# Replacements in an antibody Fv against a DUF1214 domain-containing protein

Target, a bacterial DUF1214 domain-containing protein: MFENRPTETQYFYTDNDASGTQMSGGESYEITFAPGQEPPVDGFWSLTLYNDKHLFHANELKRYSLGTKNKDLKRNPDGSLTLYAGAKSPGSDKEANWLPAPDGTFSLYIRAYWGKEPILDGSWQPPSIKRRA

Starting Fv (heavy and light chains prefixed H: and L:, each numbered sequentially): VH: EVQLQESGPSLVKPSQTLSLTCSVTGDLKPYNQWSWIRKFPGNKLEYMGYILSNGGQVYHPSLKSRISITRDTSKNQYYLQLNSVTTEDTATYYCASREGDVWGAGTTVTVSS VL: DIVLTQSPATLSVTPGDSVSLSCRASQSVEDELHWYQQKSHESPRLLIKYANKRMSGIPSRFSGSGSGTDFTLSINSVETEDFGMYFCQQSIGLIPTFGGGTKLEIK

A model of the two together, with the target as the first chain:
Amino acid sequence: MFENRPTETQYFYTDNDASGTQMSGGESYEITFAPGQEPPVDGFWSLTLYNDKHLFHANELKRYSLGTKNKDLKRNPDGSLTLYAGAKSPGSDKEANWLPAPDGTFSLYIRAYWGKEPILDGSWQPPSIKRRA
Amino acid sequence: EVQLQESGPSLVKPSQTLSLTCSVTGDLKPYNQWSWIRKFPGNKLEYMGYILSNGGQVYHPSLKSRISITRDTSKNQYYLQLNSVTTEDTATYYCASREGDVWGAGTTVTVSS
Amino acid sequence: DIVLTQSPATLSVTPGDSVSLSCRASQSVEDELHWYQQKSHESPRLLIKYANKRMSGIPSRFSGSGSGTDFTLSINSVETEDFGMYFCQQSIGLIPTFGGGTKLEIK
């Protein structure tokens, strides 16, 4: 039996959406964790956005990540959690779940603090990033 | 317990490629993400980059044009290549776990004619 | 890059003294600030993760505090084995950065 290590942090990184196209803030994106499929951690997790210089994107919300520490996140009726990335707001009803992006290219980065065994053995993987039409 | 050991040349000429190997032994779980860090004369530490569990690499922007971090998971080896070195690349090079709780002993590389 | 400024650069003390080492970040790193010790001819040793979480095997005389931009490593009753370099490191950026270090030396 493998033992969880509470000091272990696992990282997941992508430049691309589900179609393999590099993400750009001129488009709008959804990151949906199915019910019960938020990153399985003993600690906390975050989704962080970086600009093309690997720095935070300054924005009026002063929001650089969304995750466990964001108590205002809204979950869908089925228990799933959808986060939004893009330069334009997805609407006021979704603003709590919005991670503002620059107009140009950006990357998304999941940190899983003290990951449980599914993160460590790879049976849990981040969801695909869906571009909104 | 997991152990890391760096190996490679101690002397490299300017304009050449520096190639180092990090050999990982012992109980690797849950370690699957590894970093290269160097310490310059004068005690300045620089985080050069790292490789993630899925093979993705993240590099320091100032090094991105000349650095490569790769792996051979069948050998539990992780590699640093740094192209076009200058005397300013003289440093002690470490491999470490991404979390920083395990470090190799370090290897000193001098770049000189 | 997120710049970490450590002060003082050198701290000369007698064993038994209690000391505080400062690390200031150029922008908030939340609690993603870690402390390392490096003695001569040794690899860095992780002391404190996430501002205040002491690693297993690290003596209780070491403690960390702070959040955001201002962080402190405290050593209560310095012992002779504690002399060496101390570095802070942030991990909130995509690439971690280190502070310039504080040398703790015998007076």
């Amino acid at each position: 039996m493998f033992e969880n290590r509470p000091t272990e942090t696992q990282y997941f990184y992508t430049d691309n959406d589900a179609s393999g196209t590099q993400m750009s803030g001129g488009e709008s994106y959804e990151i949906t964790f199915a019910p019960g499929q938020e990153p399985p951690v003993d600690g906390f997790w975050s989704l962080t956005l970086y600009n093309d210089k690997h720095l935070f994107h300054a924005n009026e919300l002063k929001r650089y990540s969304l995750g466990t520490k964001n108590k205002d996140l809204k979950r869908n009726p089925d228990g799933s959690l959808t986060l939004y990335a893009g330069a334009k707001s997805p609407g006021s009803d979704k603003e709590a779940n919005w991670l503002p992006a620059p107009d140009g290219t950006f990357s998304l980065y999941i940190r899983a603090y003290w990951g449980k065994e599914p993160i460590l053995d790879g049976s849990w993987q981040p969801p695909s990033i869906k571009r909104r039409a | 317990e997991v152990q890391l050991q760096e190996s490679g040349p101690s002397l490299v000429k300017p304009s050449q490629t520096l190639s180092l190997t990090c050999s990982v032994t012992g109980d690797l779980k849950p370690y699957n993400q590894w970093s290269w860090i160097r310490k310059f004369p004068g005690n300045k530490l620089e985080y050069m980059g790292y490789i993630l569990s899925n093979g993705g690499q993240v590099y320091h922007p100032s090094l991105k044009s000349r650095i490569s971090i790769t792996r051979d998971t069948s050998k539990n080896q992780y590699y640093l290549q740094l192209n076009s070195v200058t005397t300013e690349d003289t440093a002690t090079y470490y491999c470490a776990s991404r979390e920083g709780d395990v470090w190799g002993a370090g290897t000193t590389v001098t770049v000189s004619s | 890059d997120i710049v970490l400024t450590q002060s003082p650069a050198t701290l000369s003390v007698t064993p038994g003294d209690s000391v505080s080492l400062s690390c200031r970040a150029s922008q908030s790193v939340e609690d993603e600030l870690h402390w390392y010790q490096q003695k001569s001819h040794e690899s860095p040793r992780l002391l404190i993760k996430y501002a205040n979480k002491r690693m297993s095997g690290i003596p209780s005389r070491f403690s960390g505090s702070g959040s955001g931009t201002d962080f402190t490593l405290s050593i209560n009753s310095v012992e002779t084995e504690d002399f060496g370099m101390y570095f802070c490191q942030q991990s909130i950026g995509l690439i971690p950065t280190f502070g310039g270090g504080t040398k703790l030396e015998i007076k």

All structures and binding effects described here are computed predictions rather than measurements.

(1) H:Y31→I/H:E99→S/L:Y50→W. Initially H:Y31 has no stable contact, H:E99 hydrogen-bonds to target T9 and Y11, and L:Y50 bonds to T9 and rests against Y113. With these replacements, predicted binding stays put, and the starting design remains the baseline. H:I31 meets target T7, H:S99 bonds to the P6 backbone, and L:W50 still covers Y113, so new contacts may offset the lost bonds.

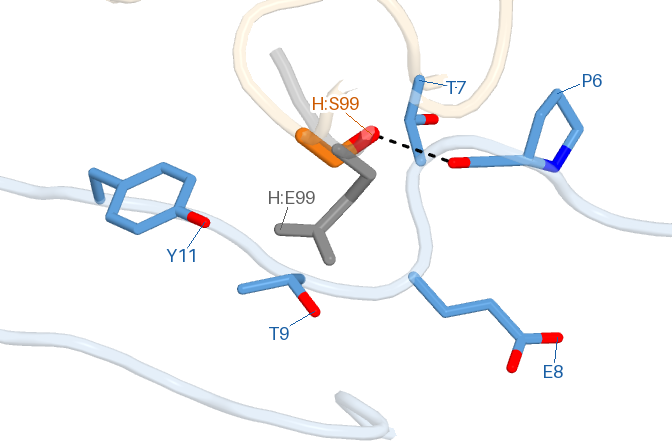
H:E99→S (old side chain gray, new orange) with target P6, T7, E8, T9 and Y11 (blue). These views use one predicted model apiece and draw its polar contacts as dashes; the discussion ignores those that don't recur across predictions.

(2) L:I92→Q. This CDR-L3 isoleucine lies against target F56, and its backbone bonds to target Y50. The replacement has no appreciable effect on predicted binding and is dropped. Glutamine keeps these contacts and adds a backbone bond to target R111, while the salt bridge from L:D31 to target K69 disappears. Bonding through the backbone may explain the tolerance.

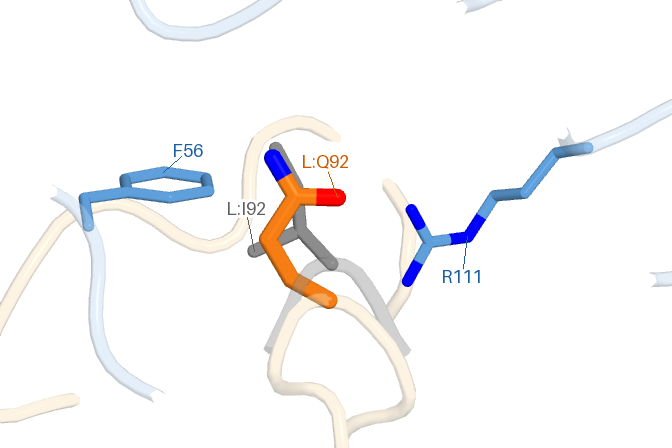
L:I92→Q with target F56 and R111.

(3) L:G93→L. This CDR-L3 glycine only grazes target Y50. Predicted affinity increases, and the mutant becomes the baseline. Leucine packs against target L55 and F56, probably burying a hydrophobic patch that glycine, lacking a side chain, leaves exposed.

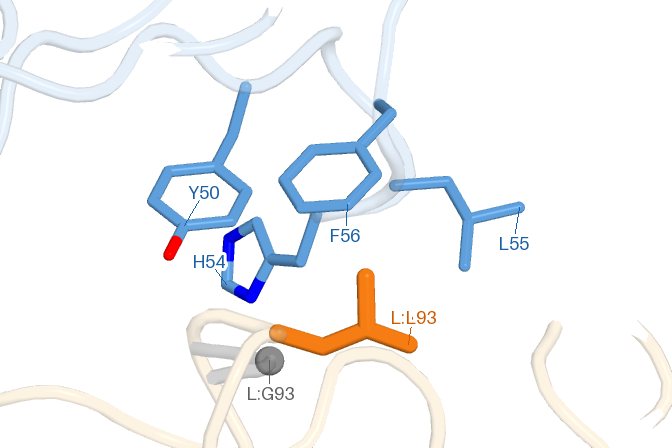
L:G93→L with target Y50, H54, L55 and F56.

(4) H:P30→K. The CDR-H1 proline rests on target T7. Applied to the baseline, the replacement is computed to be binding-neutral and is not kept. Lysine only brushes target P6 and T7. Gains elsewhere, including H:V58 against target Y109, may balance a lost bond between H:Q33 and the target Y11 backbone.

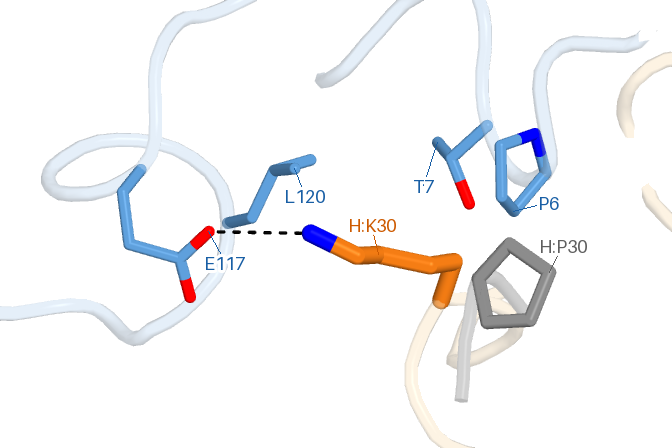
H:P30→K with target P6, T7, E117 and L120.

(5) H:P30→Y. If the same proline, in contact with target T7, becomes tyrosine, predicted binding stays about level and the baseline stands. The ring lies against target R5, P6 and L120, and L:E32 gains a salt bridge to target R111. The contacts do not explain the lack of benefit.

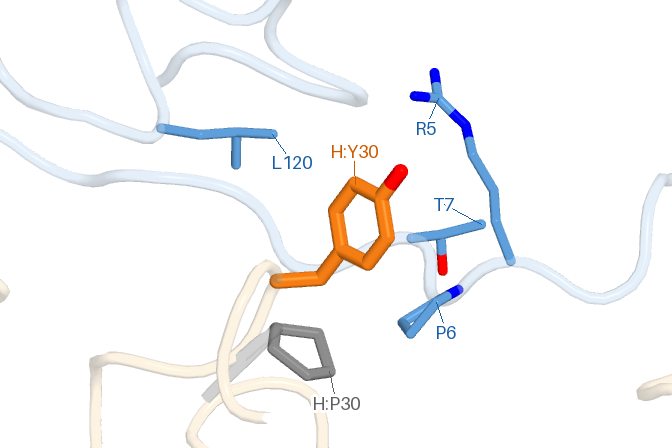
H:P30→Y with target R5, P6, T7 and L120.

(6) H:Y50→R. This CDR-H2 tyrosine hydrogen-bonds to target Y109. The replacement impairs predicted binding and is rejected. Arginine scarcely reaches target Y11, the pose shifts, and H:Q33 loses contacts with target Q10 and Y11, although salt bridges form elsewhere. A flexible cation seems a poor substitute for a ring beside these target tyrosines.

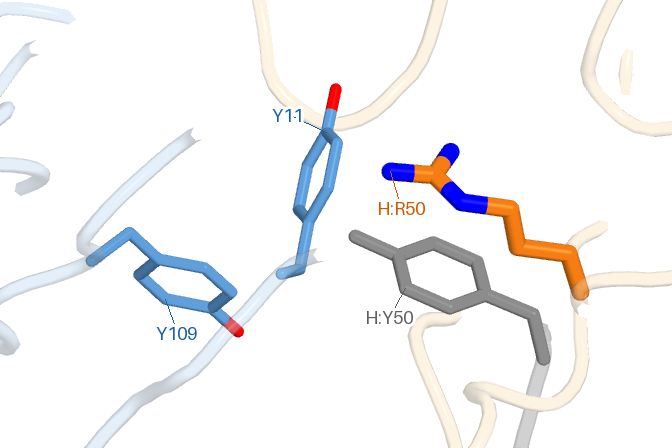
H:Y50→R with target Y11 and Y109.

(7) L:K53→T. The CDR-L2 lysine makes marginal contact with target N4. Predicted affinity roughly matches the baseline, which is retained. Threonine has no stable contact, and H:P30 leaves target T7, suggesting that neither interaction contributes much.

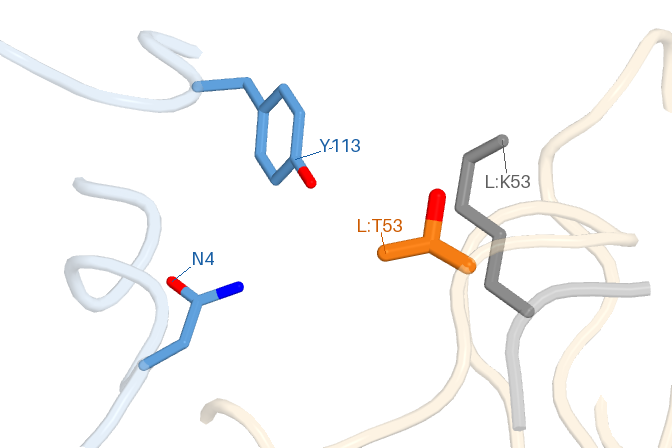
L:K53→T with target N4 and Y113.

(8) H:E99→Q/L:S28→R/L:L94→M. H:E99 bonds to target Y11, L:S28 has no lasting contact, and L:L94 sits among target Y13, Y50, H54 and Y109. The combination is modelled as binding-neutral and set aside. H:Q99 bonds to the backbone of target T7 and E8, while L:R28 remains unengaged. L:M94 keeps leucine's partners, plausibly because it is similarly sized and nonpolar.

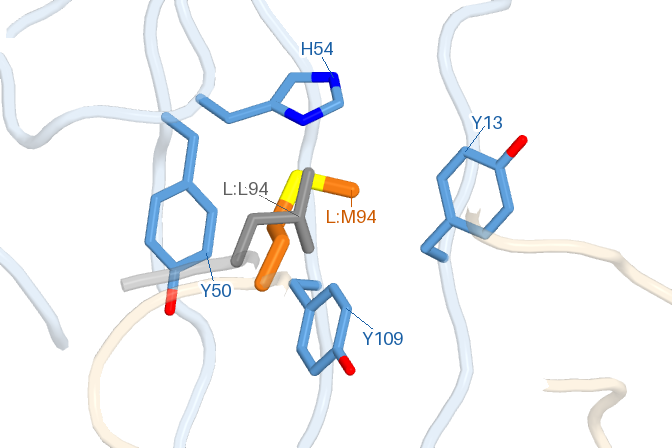
L:L94→M with target Y13, Y50, H54 and Y109.

(9) H:G56→S/H:Q57→K/L:R54→L. Of these CDR-H2 and CDR-L2 residues, only H:Q57 reaches the target, brushing Y13. With the replacements, predicted binding goes up, and all are carried forward. H:S56 and H:K57 graze target Y13, L:L54 grazes target F2, and H:E99 gains packing against target Y11. These modest changes neither clearly explain the gain nor single out one replacement.

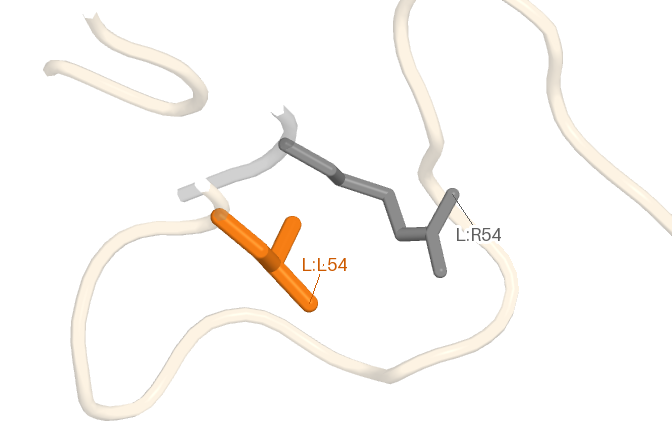
L:R54→L, with no target residue near enough to be drawn.

(10) H:Y31→D. This CDR-H1 tyrosine lightly touches target R5. The replacement has essentially no effect on predicted binding and is dropped. Aspartate meets target T7 in a shifted pose. H:Y50 trades its bond to target Y109 for packing against Y11, and H:Q33 loses contacts while H:S56 and H:R98 gain them, perhaps in compensation.

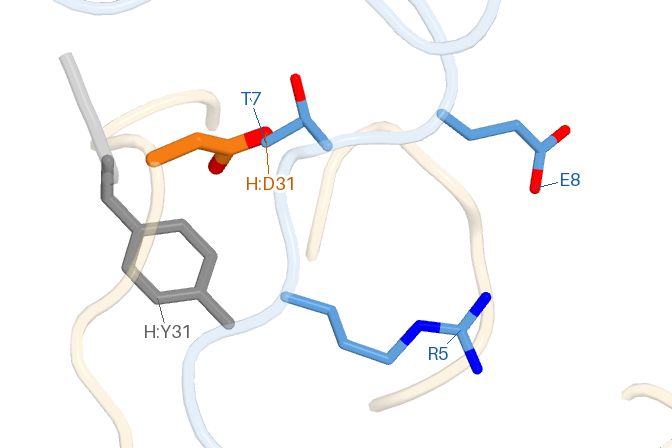
H:Y31→D with target R5, T7 and E8.

(11) H:D101→Y. The CDR-H3 aspartate just reaches target P6. Computed affinity rises, making this mutant the baseline. Tyrosine lies against target E8, which also gains hydrogen bonds from the backbones of H:R98 and H:E99, although some packing on target T9, Y113 and W114 is lost. Removing a negative charge near E8 may let the loop settle against it.

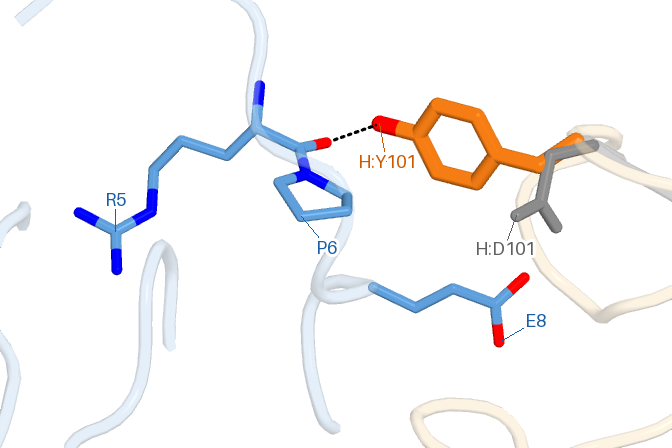
H:D101→Y with target R5, P6 and E8.

(12) H:E99→P/H:Y101→L/L:L94→Y. H:E99 engages target E8 and Y11, H:Y101 covers E8, and L:L94 contacts target Y13, Y50, H54 and Y109. The combination is predicted to disfavor binding strongly and is rejected. No reliable bound structure emerges, so new contacts are unknown. Proline lacks a backbone hydrogen-bond donor and tyrosine may crowd the L:94 site, but no cause is isolated.

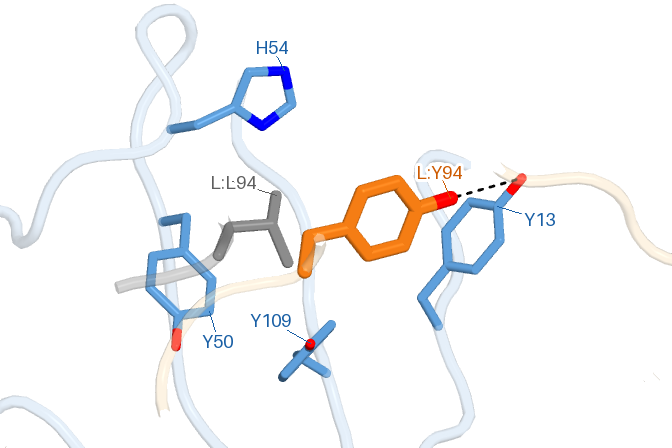
L:L94→Y with target Y13, Y50, H54 and Y109.

(13) L:L54→A/L:S56→Y/L:L93→K. L:L54 and L:S56 skim target N4, while L:L93 covers target L55 and F56. With these replacements, predicted binding goes down sharply, and the baseline stands. The binder cannot be placed with confidence. A charge on the hydrophobic patch is a plausible cause, though the CDR-L2 replacements may contribute.

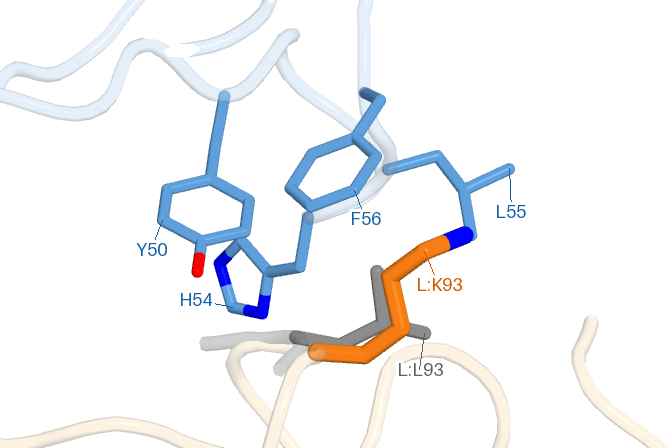
L:L93→K with target Y50, H54, L55 and F56.

(14) H:Q33→V/H:Y59→L/L:L93→F. H:Q33 bonds to the backbone of target T9 and Y11 and rests on Q10. The H:Y59 backbone bonds to target H54, and L:L93 covers target L55 and F56. Together the replacements impair predicted binding and are discarded. L:F93 keeps leucine's partners, but H:V33 merely packs against target Y11 and H:L59 hardly reaches H54. Lost hydrogen bonds, including that from H:R98 to target E8, probably outweigh new contacts by H:K29 and H:P30.

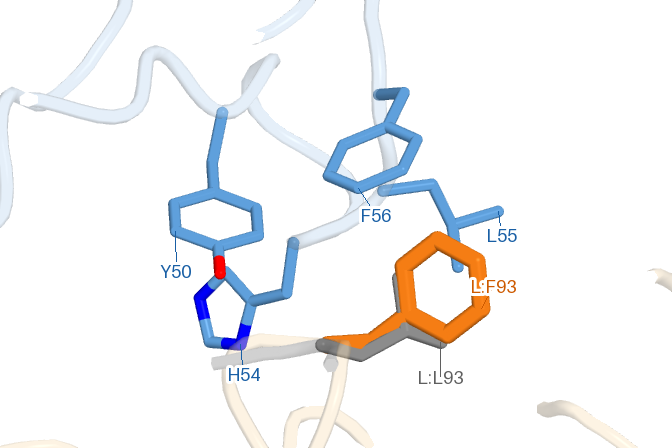
L:L93→F with target Y50, H54, L55 and F56.

(15) L:L94→R. The leucine nestles among target Y13, Y50, H54 and Y109. Predicted affinity falls far below the baseline, which is retained. Arginine bonds to target S107 and Y109 but loses packing on target Y50, and H:R98 loses its bond to Y109. The new bonds probably cannot repay the cost of placing a charge in this aromatic pocket.

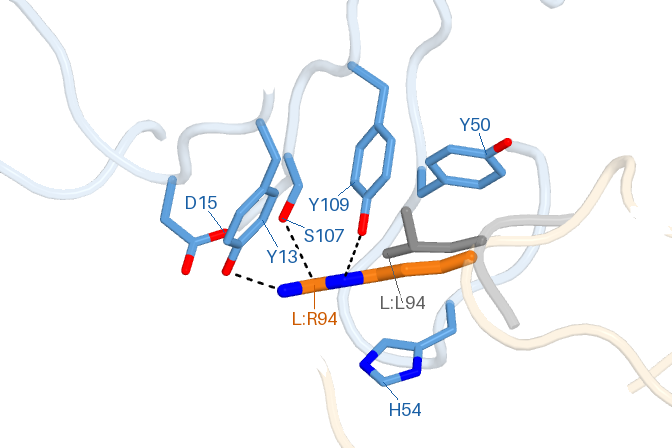
L:L94→R with target Y13, D15, Y50, H54, S107 and Y109.

(16) H:P30→I/H:Q33→L/H:S97→T. H:P30 now has no stable contact, H:Q33 holds target T9, Q10 and Y11, and H:S97 grazes target E8. Applied to the baseline, the set disfavors modelled binding and is dropped. H:I30 reaches target P6, Q10 and L120, H:L33 rests on Y11 without hydrogen bonding, and H:T97 is unengaged. H:R98 again loses its bond to target E8. The parallel with mutant 14 implicates the loss of glutamine, without isolating it.

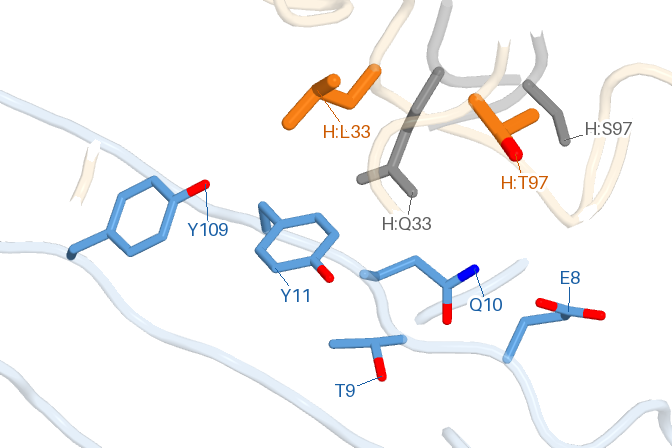
H:Q33→L/H:S97→T with target E8, T9, Q10, Y11 and Y109.

(17) H:Y50→V. The tyrosine hydrogen-bonds to target Y109. If it becomes valine, predicted binding drops steeply, and the baseline stands. Valine makes no lasting contact, and H:R98 also loses its bond to target Y109. Since mutant 10 tolerates losing the tyrosine's hydrogen bond, the ring itself probably matters.

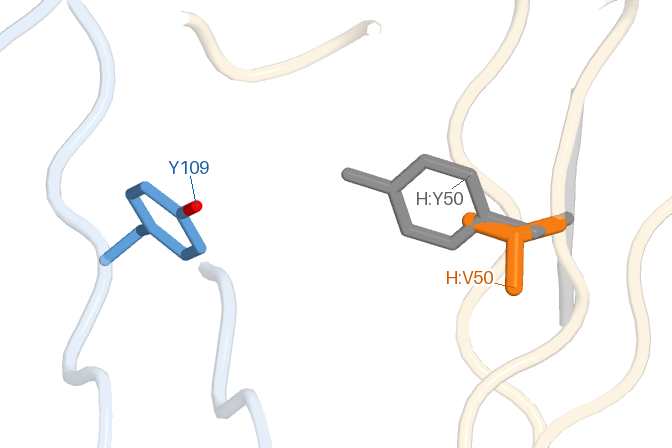
H:Y50→V with target Y109.

The best design is mutant 11, which carries H:G56→S/H:Q57→K/H:D101→Y/L:R54→L/L:G93→L. It is predicted to bind far better than the starting Fv, and its interface is modelled with moderate confidence.

Final sequence: VH: EVQLQESGPSLVKPSQTLSLTCSVTGDLKPYNQWSWIRKFPGNKLEYMGYILSNGSKVYHPSLKSRISITRDTSKNQYYLQLNSVTTEDTATYYCASREGYVWGAGTTVTVSS VL: DIVLTQSPATLSVTPGDSVSLSCRASQSVEDELHWYQQKSHESPRLLIKYANKLMSGIPSRFSGSGSGTDFTLSINSVETEDFGMYFCQQSILLIPTFGGGTKLEIK

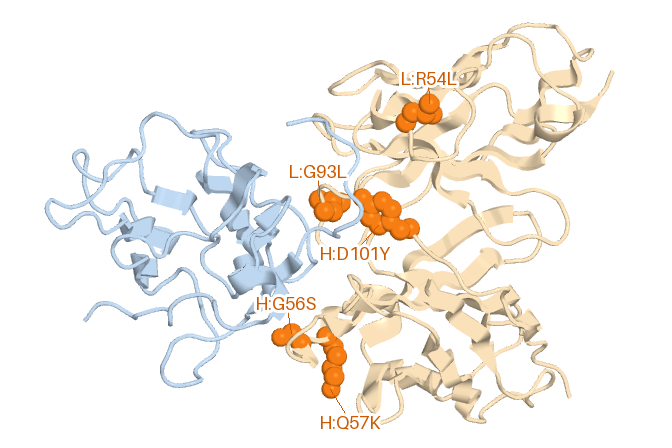
The final complex, with the target pale blue, the binder pale orange and side chains differing from the start as orange spheres.

Against this target, the predictions favor nonpolar side chains in CDR-L3: leucine at L:93 over target L55 and F56, and leucine, or possibly methionine, at L:94 among target Y13, Y50, H54 and Y109. In the heavy chain they favor tyrosine at H:50 beside target Y109, tyrosine rather than aspartate at H:101 against target E8, and probably glutamine at H:33 to hydrogen-bond with the backbone of target T9 and Y11. The bonds from H:R98 to target E8 and Y109 also appear worth preserving. By comparison, H:30, H:31, L:53 and L:92 accept the single replacements tried without benefit.

The predictions argue against arginine at L:94 and against arginine or valine at H:50. More tentatively, because the evidence comes from combined replacements, they disfavor aliphatic residues at H:33, proline at H:99, lysine at L:93 and tyrosine at L:94. Added salt bridges elsewhere do not rescue predicted binding when the central contacts are lost.